# Minibinder variants against an AMMECR1 domain-containing protein

The target was a bacterial AMMECR1 domain-containing protein.

Target sequence: MNHSVEERKILLQAARKSIESIFTGKEPAACDYEKYPSLKDNLGAFVTLTINKRLRGCIGYIFSDNTLYDTVCDAAVQAAIHDPRFPPLTKNEFEQIEIEISILSKPFPMESYDDIVVGKHGLILEEPGMRALLLPQVPVEYNMDRDQYLRALCEKAGAFRDCWKRKQLRINLFTAEVFSESKVEGENGSS

Starting binder: EKKYEIVIPNGPLPEDFDIEEFAERMKKLLESFTGEKFKIKSIKRKGKKGVIEFRSEDSGEKFKYNYDQEKVYKSSLFRIRNR

Here is the predicted structure of the unmutated complex.
């Protein structure tokens, strides 16, 4: 499931060059998918930009039918200039960013609520007329247990908050692989 | 055919949150992802919660962003349709 250190570095460099292209007009290089076939996978991804460890932008795709490489490049640009919480990134700010990438697994069906590992799994509610998604960091940030996480999912879908107790809801799970420019070096090389 | 779903990741909205600026930036985000021109149909606020409604000038489709400044995980952008 996880990508190699080399693949992670390629994606981080692609994200950075895509953001740089906003200022230079130089397009990032195409990926060599023969050498790195996993970067052709259709996976969702998020690009997070920070300045001095503070959020500066974070946009991405839960699902993408583009290659992972292209999805990361596009998400990087969107995070830099189209995150509605922030004005477009300036050239001075570009000199200060750190880039983090979150790659989402393909979703897989939940067999039982006991399959949910809080802090590991994101949730996608897929009942007719009731669709919602929560990222894996949500229950950690808000100190939720599994039942509170399921309640939050129902509420986000606009459903009765305890509807999950009456029958097992159709839910898909996913995980996230997270790495950054500061964390990819040394950590994966030591294993 | 689904092409993408957008999520603004966790974290509170900025303390200097300006709903009009946010709505305009969200419009530009929708335009960037869809390639369609949008207008802000309405902004309805009630305390720290609210709803921003968008309409595509090309397709006429409506999108709603529900927000909660204190519980961002209950904030949601309606799903962008495949186009």
């Amino acid at each position: 499931m996880n990508h190699s250190v080399e693949e992670r570095k390629i994606l981080l460099q692609a994200a950075r060059k895509s953001i740089e292209s906003i200022f230079t007009g130089k397009e990032p290089a195409a990926c060599d998918y023969e050498k790195y076939p996993s970067l052709k996978d259709n996976l969702g991804a998020f690009v997070t930009l920070t300045i001095n460890k503070r959020l500066r932008g974070c946009i991405g795709y839960i699902f993408s039918d583009n290659t992972l490489y292209d999805t990361v490049c596009d998400a990087a640009v969107q995070a830099a200039i189209h995150d509605p919480r922030f004005p477009p990134l300036t050239k001075n700010e570009f000199e200060q960013i750190e880039i983090e990438i979150s790659i989402l697994s393909k979703p897989f069906p939940m067999e039982s609520y006991d399959d949910i590992v809080v802090g590991k799994h994101g949730l996608i509610l897929e009942e007719p007329g009731m669709r919602a998604l929560l990222l894996p960091q949500v229950p950690v940030e808000y100190n939720m247990d599994r039942d509170q996480y399921l309640r939050a999912l129902c509420e986000k879908a606009g459903a009765f908050r305890d509807c999950w107790k009456r029958k097992q809801l159709r839910i898909n799970l996913f995980t996230a692989e997270v790495f950054s420019e500061s964390k990819v070096e040394g950590e994966n090389g030591s294993s | 055919e689904k092409k993408y779903e957008i999520v603004i990741p966790n974290g509170p909205l900025p303390e200097d949150f300006d709903i009009e600026e946010f709505a305009e930036r969200m419009k530009k985000l929708l335009e960037s992802f869809t390639g369609e021109k949008f207008k802000i149909k309405s902004i309805k606020r009630k305390g720290k919660k609210g709803v921003i409604e968008f309409r595509s000038e090309d397709s006429g489709e409506k999108f709603k962003y529900n927000y909660d400044q204190e519980k961002v995980y209950k904030s949601s952008l309606f799903r962008i349709r495949n186009r």

All structures and outcomes here were computed predictions, not measurements.

## 1. E5D+L13P

The E5D+L13P variant was predicted to bind about as tightly as the starting design, which remained the current lead. In the binder's first strand, Glu5 had formed a backbone hydrogen bond with target Ile62 and a salt bridge with Arg131, whereas the shorter Asp5 only grazed target Phe63. Proline at loop position 13 gave up most of leucine's contact with target Arg85. The contacts did not explain why these losses were tolerated.

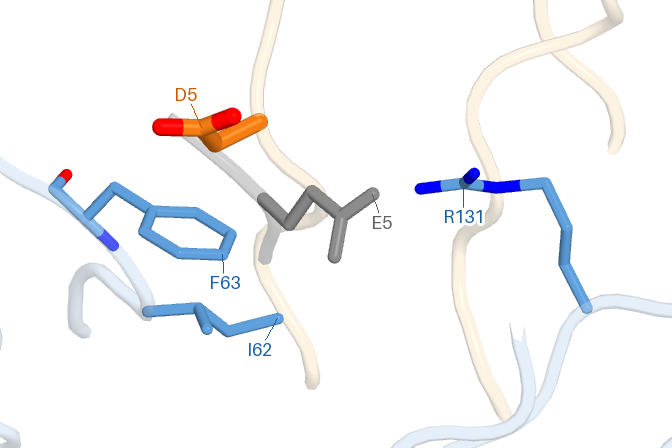
E5D, with the old side chain gray, the new one orange, and target Ile62, Phe63 and Arg131 blue. These views use one predicted model apiece and draw its polar contacts as dashes; the description keeps to bonds found in a majority of the models.

## 2. F22W+R25Q

With F22W+R25Q, predicted binding got worse, and neither mutation was kept. In the binder's first helix, Phe22 had rested against target Pro84 and Arg85, while Arg25 hydrogen-bonded to the backbone of target Phe86. The variant could not be placed reliably, so crowding by tryptophan and glutamine's shorter reach remained only possible explanations.

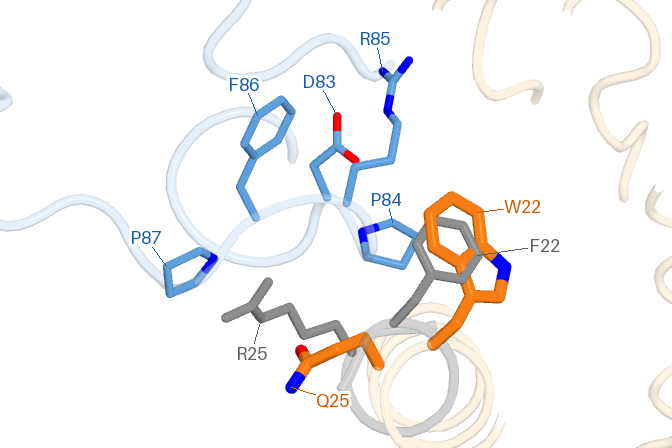
F22W+R25Q beside target Pro84, Arg85, Phe86 and Pro87.

## 3. R79K

The R79K form was predicted to grip the target about as tightly as the current lead and was not adopted. Binder Arg79, in the fifth strand, lay near the positive charge of target Arg131. Lysine is also positive, so any repulsion probably persisted.

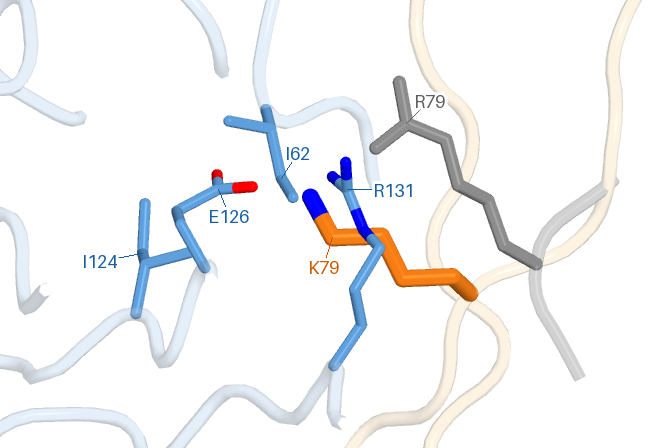
R79K near target Glu126 and Arg131.

## 4. V7F+R25L

Grafting V7F+R25L onto the current lead loosened its predicted grip, and the pair was dropped. Binder Val7, in the first strand, had nestled against target Phe46, Ile62 and Leu135. Phenylalanine may have been too large there, and leucine could not supply binder Arg25's side-chain hydrogen bond. No dependable pose emerged to test either idea.

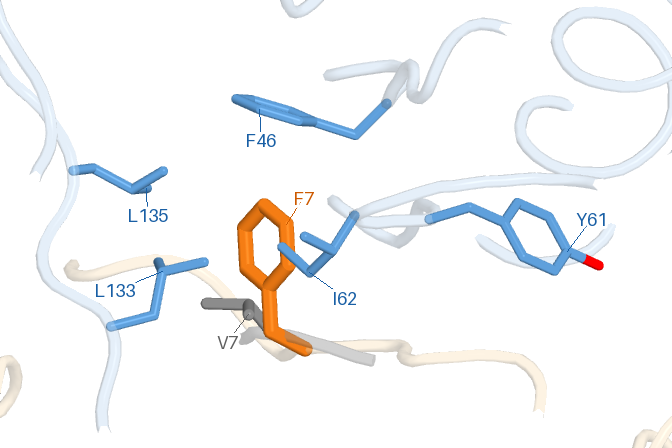
V7F among target Phe46, Ile62 and Leu135.

## 5. R25F+Y73E

The R25F+Y73E variant was predicted to bind far less tightly and was discarded. Binder loop residue Tyr73 had covered a largely hydrophobic target patch of Leu134, Val138, Tyr142, Met144 and Ala152. Burying a carboxylate there could be costly, as could losing binder Arg25's hydrogen bond, but the variant's placement was uncertain.

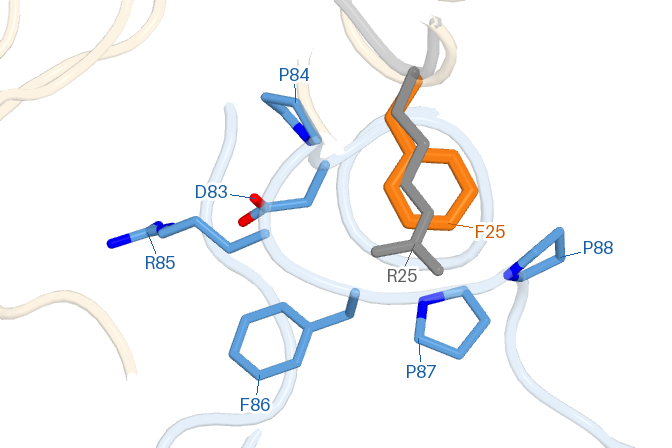
R25F, laid onto the earlier design's pose, beside target Pro84, Phe86 and Pro87.

## 6. L77D

With L77D, predicted binding got far better, and the variant became the current lead. Leu77, in a binder loop, had made no consistent contact with the target. Asp77 lay against target Leu133, hydrogen-bonded to its backbone and formed a salt bridge with target Lys156. A short carboxylate satisfying both a backbone donor and a positive charge probably explained the gain. Elsewhere, binder Lys3 and Glu5 gained backbone hydrogen bonds with target Asp65 and Phe63, respectively.

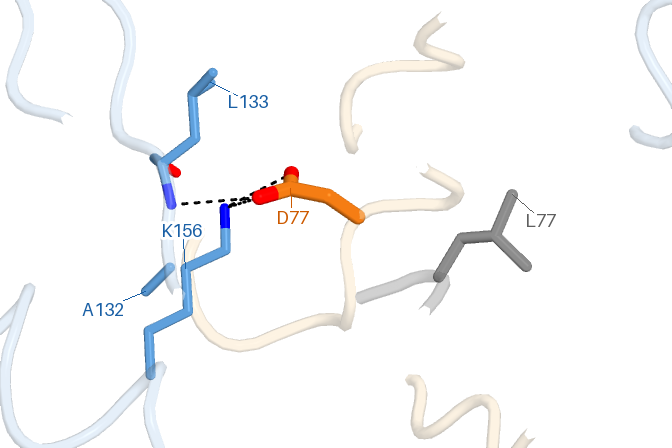
L77D with target Ala132, Leu133 and Lys156.

## 7. E1K

The E1K form was predicted to hold the target about as tightly and was not kept. The binder's N-terminal residue only brushed target Asp65 with either charge, which suggested that this end contributed little.

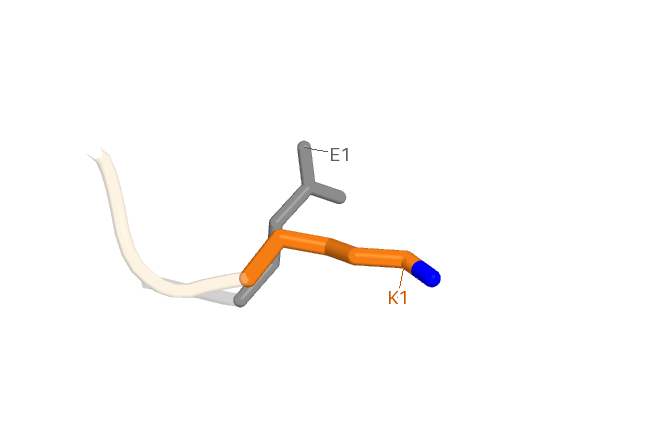
E1K, with no target residue near enough to be drawn.

## 8. I6L+F22M

Adding I6L+F22M improved the predicted grip, and both mutations entered the current lead. In the binder's first strand, Leu6 met target Ile59, Tyr61 and Gln78, just as isoleucine had. In the helix, Met22 kept phenylalanine's contact with target Arg85 but not Pro84. Binder Pro9 also reached target Leu135, and binder Asn10 gained a hydrogen bond to target Lys156. The reshaped hydrophobic side chains may have seated the binder better, though neither could be credited alone.

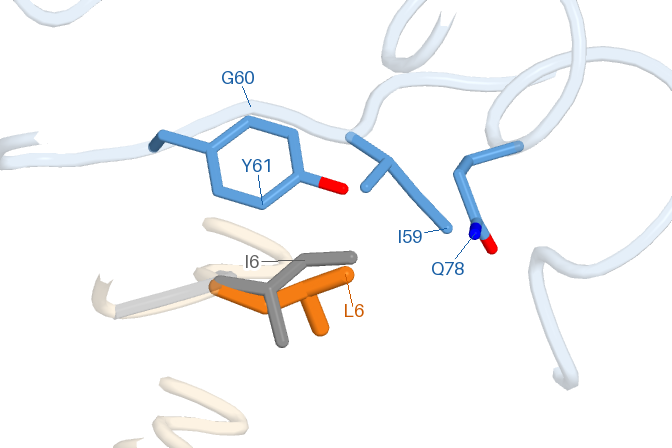
I6L against target Ile59, Tyr61 and Gln78.

## 9. Y4M+Y65E

The Y4M+Y65E variant was predicted to bind far less tightly and was set aside. Binder loop residue Tyr4 had leaned on target Tyr61 and Ser64, while binder Tyr65, in the fourth strand, only skimmed target Arg85. Lost aromatic packing or a fold disturbed by glutamate were possible causes, but the modelled complex was too uncertain to tell.

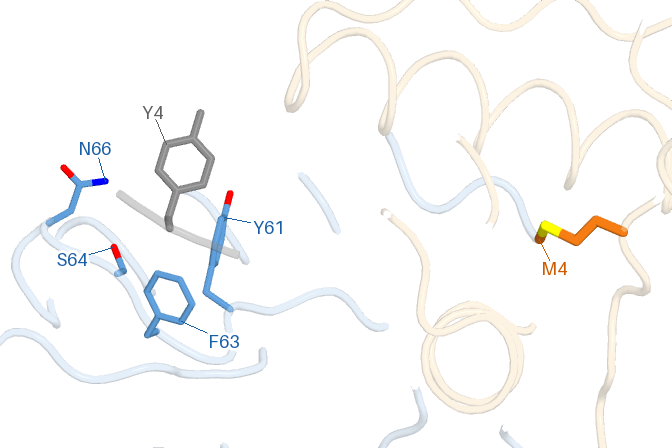
Y4M, overlaid on the earlier design's pose, near target Tyr61, Phe63 and Ser64.

## 10. E5S+R25K

For E5S+R25K, predicted binding got worse, and the current lead stood. Binder Ser5 preserved the backbone hydrogen bonds with target Ile62 and Phe63 but lost the salt bridge to Arg131. Binder Lys25 bonded to the backbone of target Phe86 alone, whereas arginine's branched guanidinium had also engaged Pro84. Either loss could have mattered, although the bridge had disappeared without penalty in variant 1.

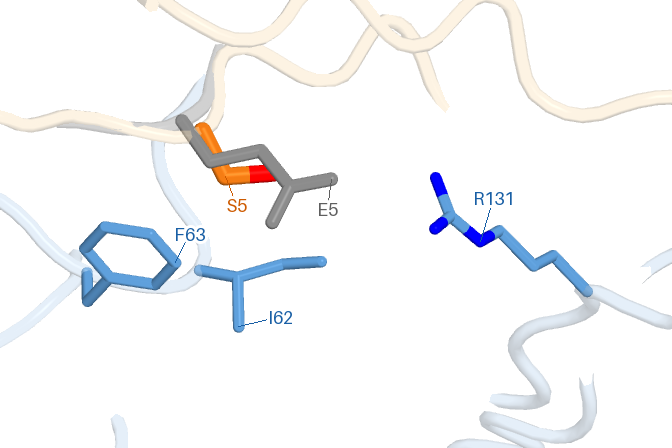
E5S beside target Ile62, Phe63 and Arg131.

## 11. I8F

The I8F form gripped the target less tightly in the prediction and was not retained. Binder Ile8, in the first strand, had sat against target Ile59 and Pro84. Phenylalanine kept both contacts and added target Arg85, so lost contacts did not explain the result. The ring may have fitted less comfortably than a compact aliphatic group.

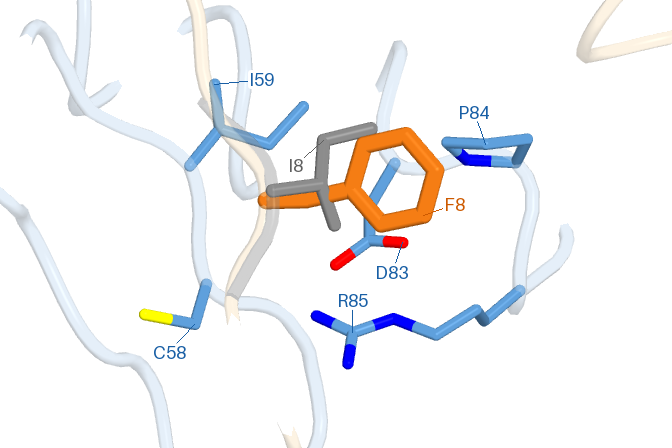
I8F with target Ile59, Pro84 and Arg85.

## 12. L29V+D77W

Grafting L29V+D77W onto the current lead loosened its modelled grip, and both mutations were dropped. Binder helix position 29 still touched target Pro84. Trp77 spread over target Phe46, Leu133 and Leu135 but forfeited aspartate's hydrogen bond and salt bridge. Together with variant 6, this suggested that hydrophobic bulk was a poor substitute for those polar bonds, although L29V could have contributed.

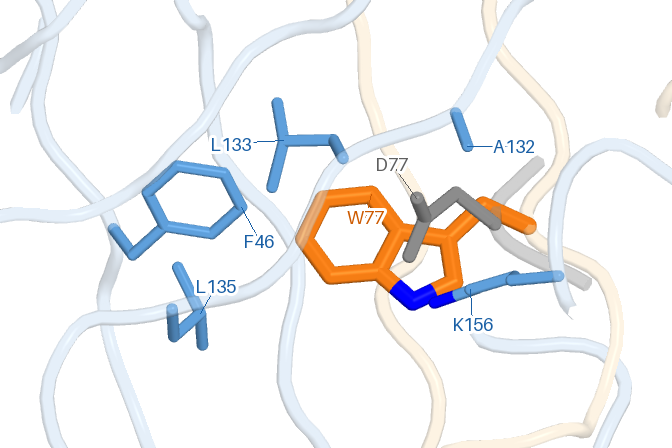
D77W among target Phe46, Leu133, Leu135 and Lys156.

## 13. K3M

The K3M variant was predicted to bind about as tightly, so the current lead kept Lys3. This binder loop position hydrogen-bonded to target Asp65 through its backbone both before and after, which probably made the side chain unimportant.

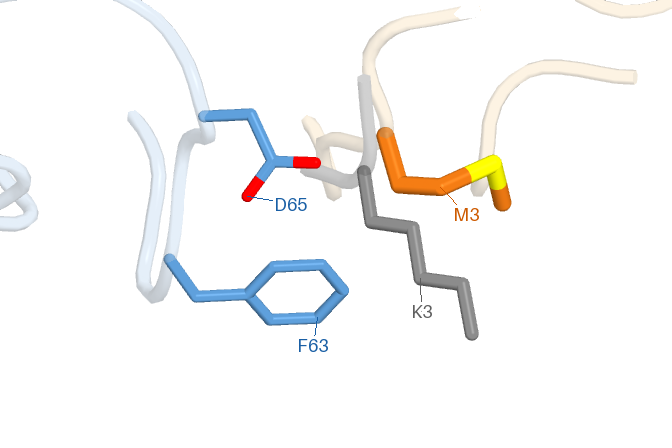
K3M near target Phe63 and Asp65.

## 14. V72L+Y73R

With V72L+Y73R, computed binding got worse, and the pair was rejected. Binder loop position 72 hardly reached target Tyr142 with either residue. Arg73 retained tyrosine's contacts with target Tyr142 and Met144 but lost Ala152, and binder Asp77 lost its packing against target Leu133. As in variant 5, a charge at position 73 may have suited the hydrophobic patch poorly.

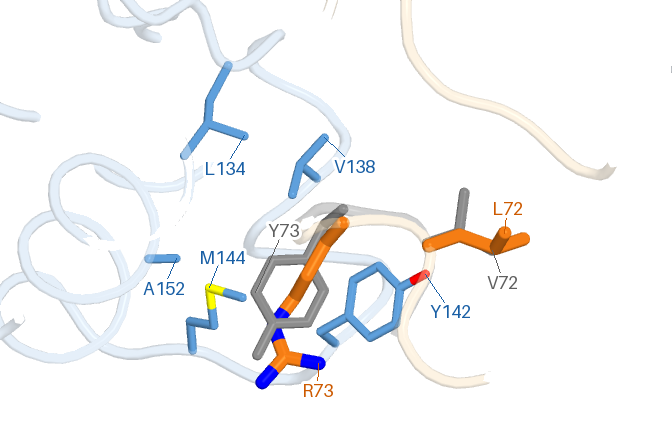
V72L+Y73R beside target Tyr142, Met144 and Ala152.

## 15. N10P

The N10P form was predicted to grip more tightly and became the current lead. Binder loop residue Asn10 had hydrogen-bonded to target Lys156, whereas proline only grazed Lys156 and Arg85. Target Lys156 instead bonded to the backbone of binder Tyr73, and binder Arg25 gained packing against target Phe86. Proline restricts backbone motion and may have held the loop in a favorable shape.

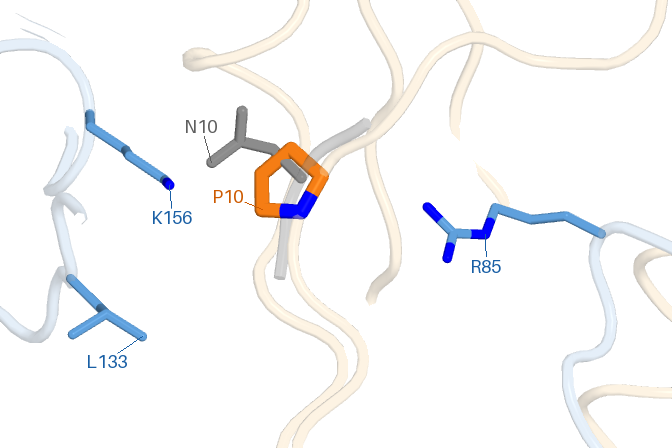
N10P near target Arg85, Leu133 and Lys156.

## 16. V51K

Introducing V51K left the predicted grip essentially unchanged, and it was not carried forward. Neither valine nor lysine at this site in the binder's third strand consistently reached the target, which probably explained the neutral result.

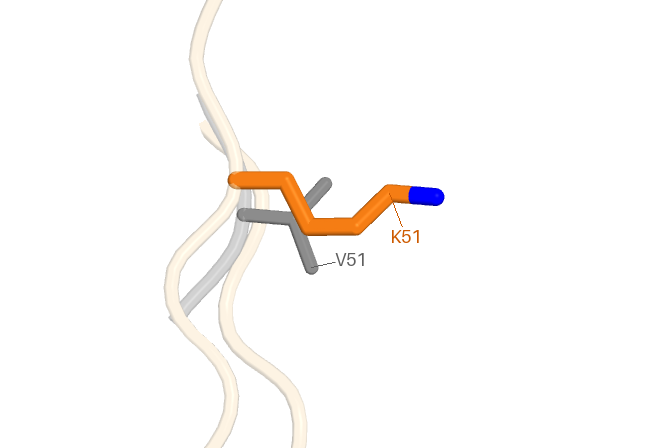
V51K, with no target residue close enough to show.

## 17. I8F+K74Y

The I8F+K74Y variant was predicted to bind less tightly and was discarded. Binder Phe8 again added contact with target Arg85. At binder loop position 74, tyrosine traded lysine's salt bridge with target Glu155 for a hydrogen bond and packing. Binder Glu5 and Arg79 lost their salt bridges to target Arg131 and Glu126, and binder Asp77 lost its hydrogen bond to target Leu133. Because I8F had been unfavorable alone, the effect of K74Y remained unclear.

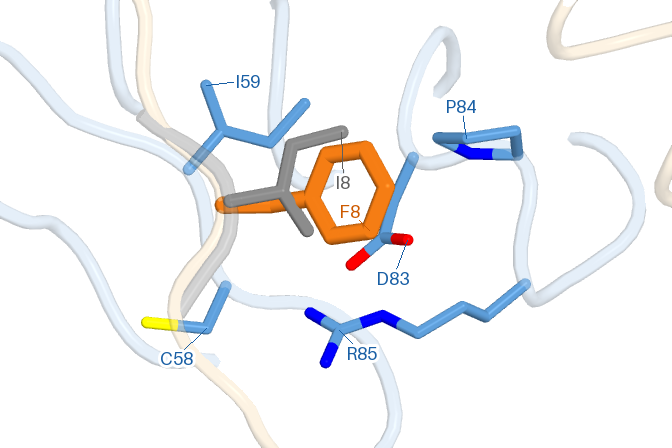
I8F beside target Cys58, Ile59, Pro84 and Arg85.

## 18. Y4V+F63Y

With Y4V+F63Y, predicted binding got better, and the variant became the current lead. Binder Val4 kept contact with target Tyr61 and exchanged Ser64 for target Phe63. Binder Lys2 also moved onto that ring, while Lys3 lost its hydrogen bonds with target Asp65. The binder's own position 63, in the fourth strand, made no lasting target contact either way. Valine may have fitted the two aromatic rings well, but an indirect effect of F63Y could not be excluded.

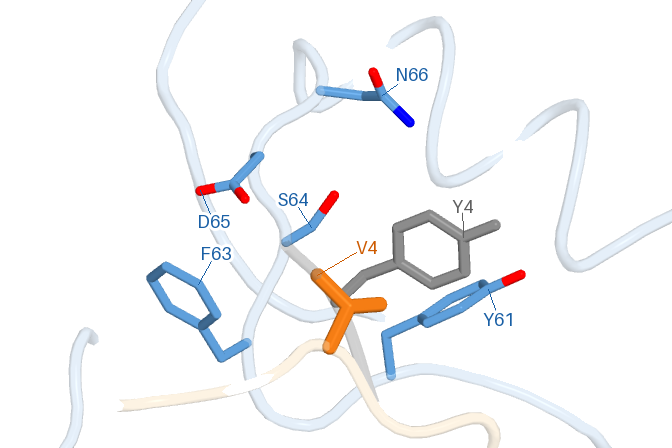
Y4V with target Tyr61, Phe63, Ser64 and Asp65.

## The best design and what the predictions favored

Variant 18 ranked best overall, with far better predicted binding than the start. It carried Y4V+I6L+N10P+F22M+F63Y+L77D.

Final binder: EKKVELVIPPGPLPEDFDIEEMAERMKKLLESFTGEKFKIKSIKRKGKKGVIEFRSEDSGEKYKYNYDQEKVYKSSDFRIRNR

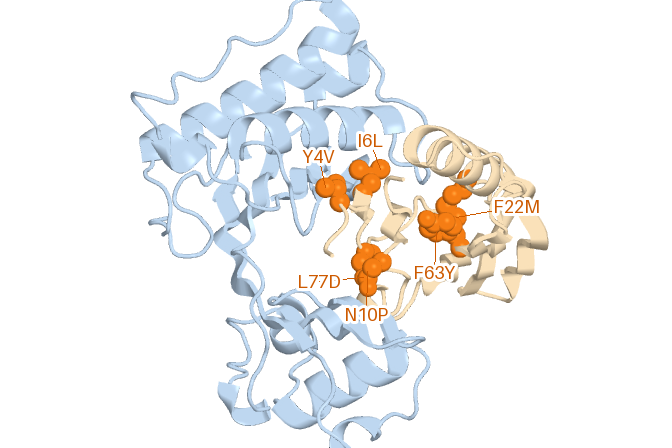
The final complex, with the target pale blue, the binder pale orange and the side chains that differ from the start as orange spheres.

The predictions most clearly favored aspartate at binder position 77, where it met target Lys156 and the Leu133 backbone. Proline at binder position 10 also helped on its own, apparently indirectly.

Along the binder's first strand and the loop before it, they favored modest aliphatic side chains: Val4 against target Tyr61 and Phe63, Leu6 against Ile59 and Tyr61, Val7 against Phe46 and Ile62, and Ile8 against Ile59 and Pro84. The binder helix held the target's Pro84 to Phe86 loop through hydrophobic Met22, Met26 and Leu29 and the hydrogen bonds of Arg25. Binder Tyr73 covered the patch around target Tyr142 and Met144, and binder Glu5 paired with target Arg131. Most of these preferences rested on paired mutations or contacts alone and were less certain.

The predictions argued against phenylalanine at binder position 8 and hydrophobic residues at 77. More tentatively, they disfavored an aromatic ring at 7, a charge at 73 and the replacement of Arg25.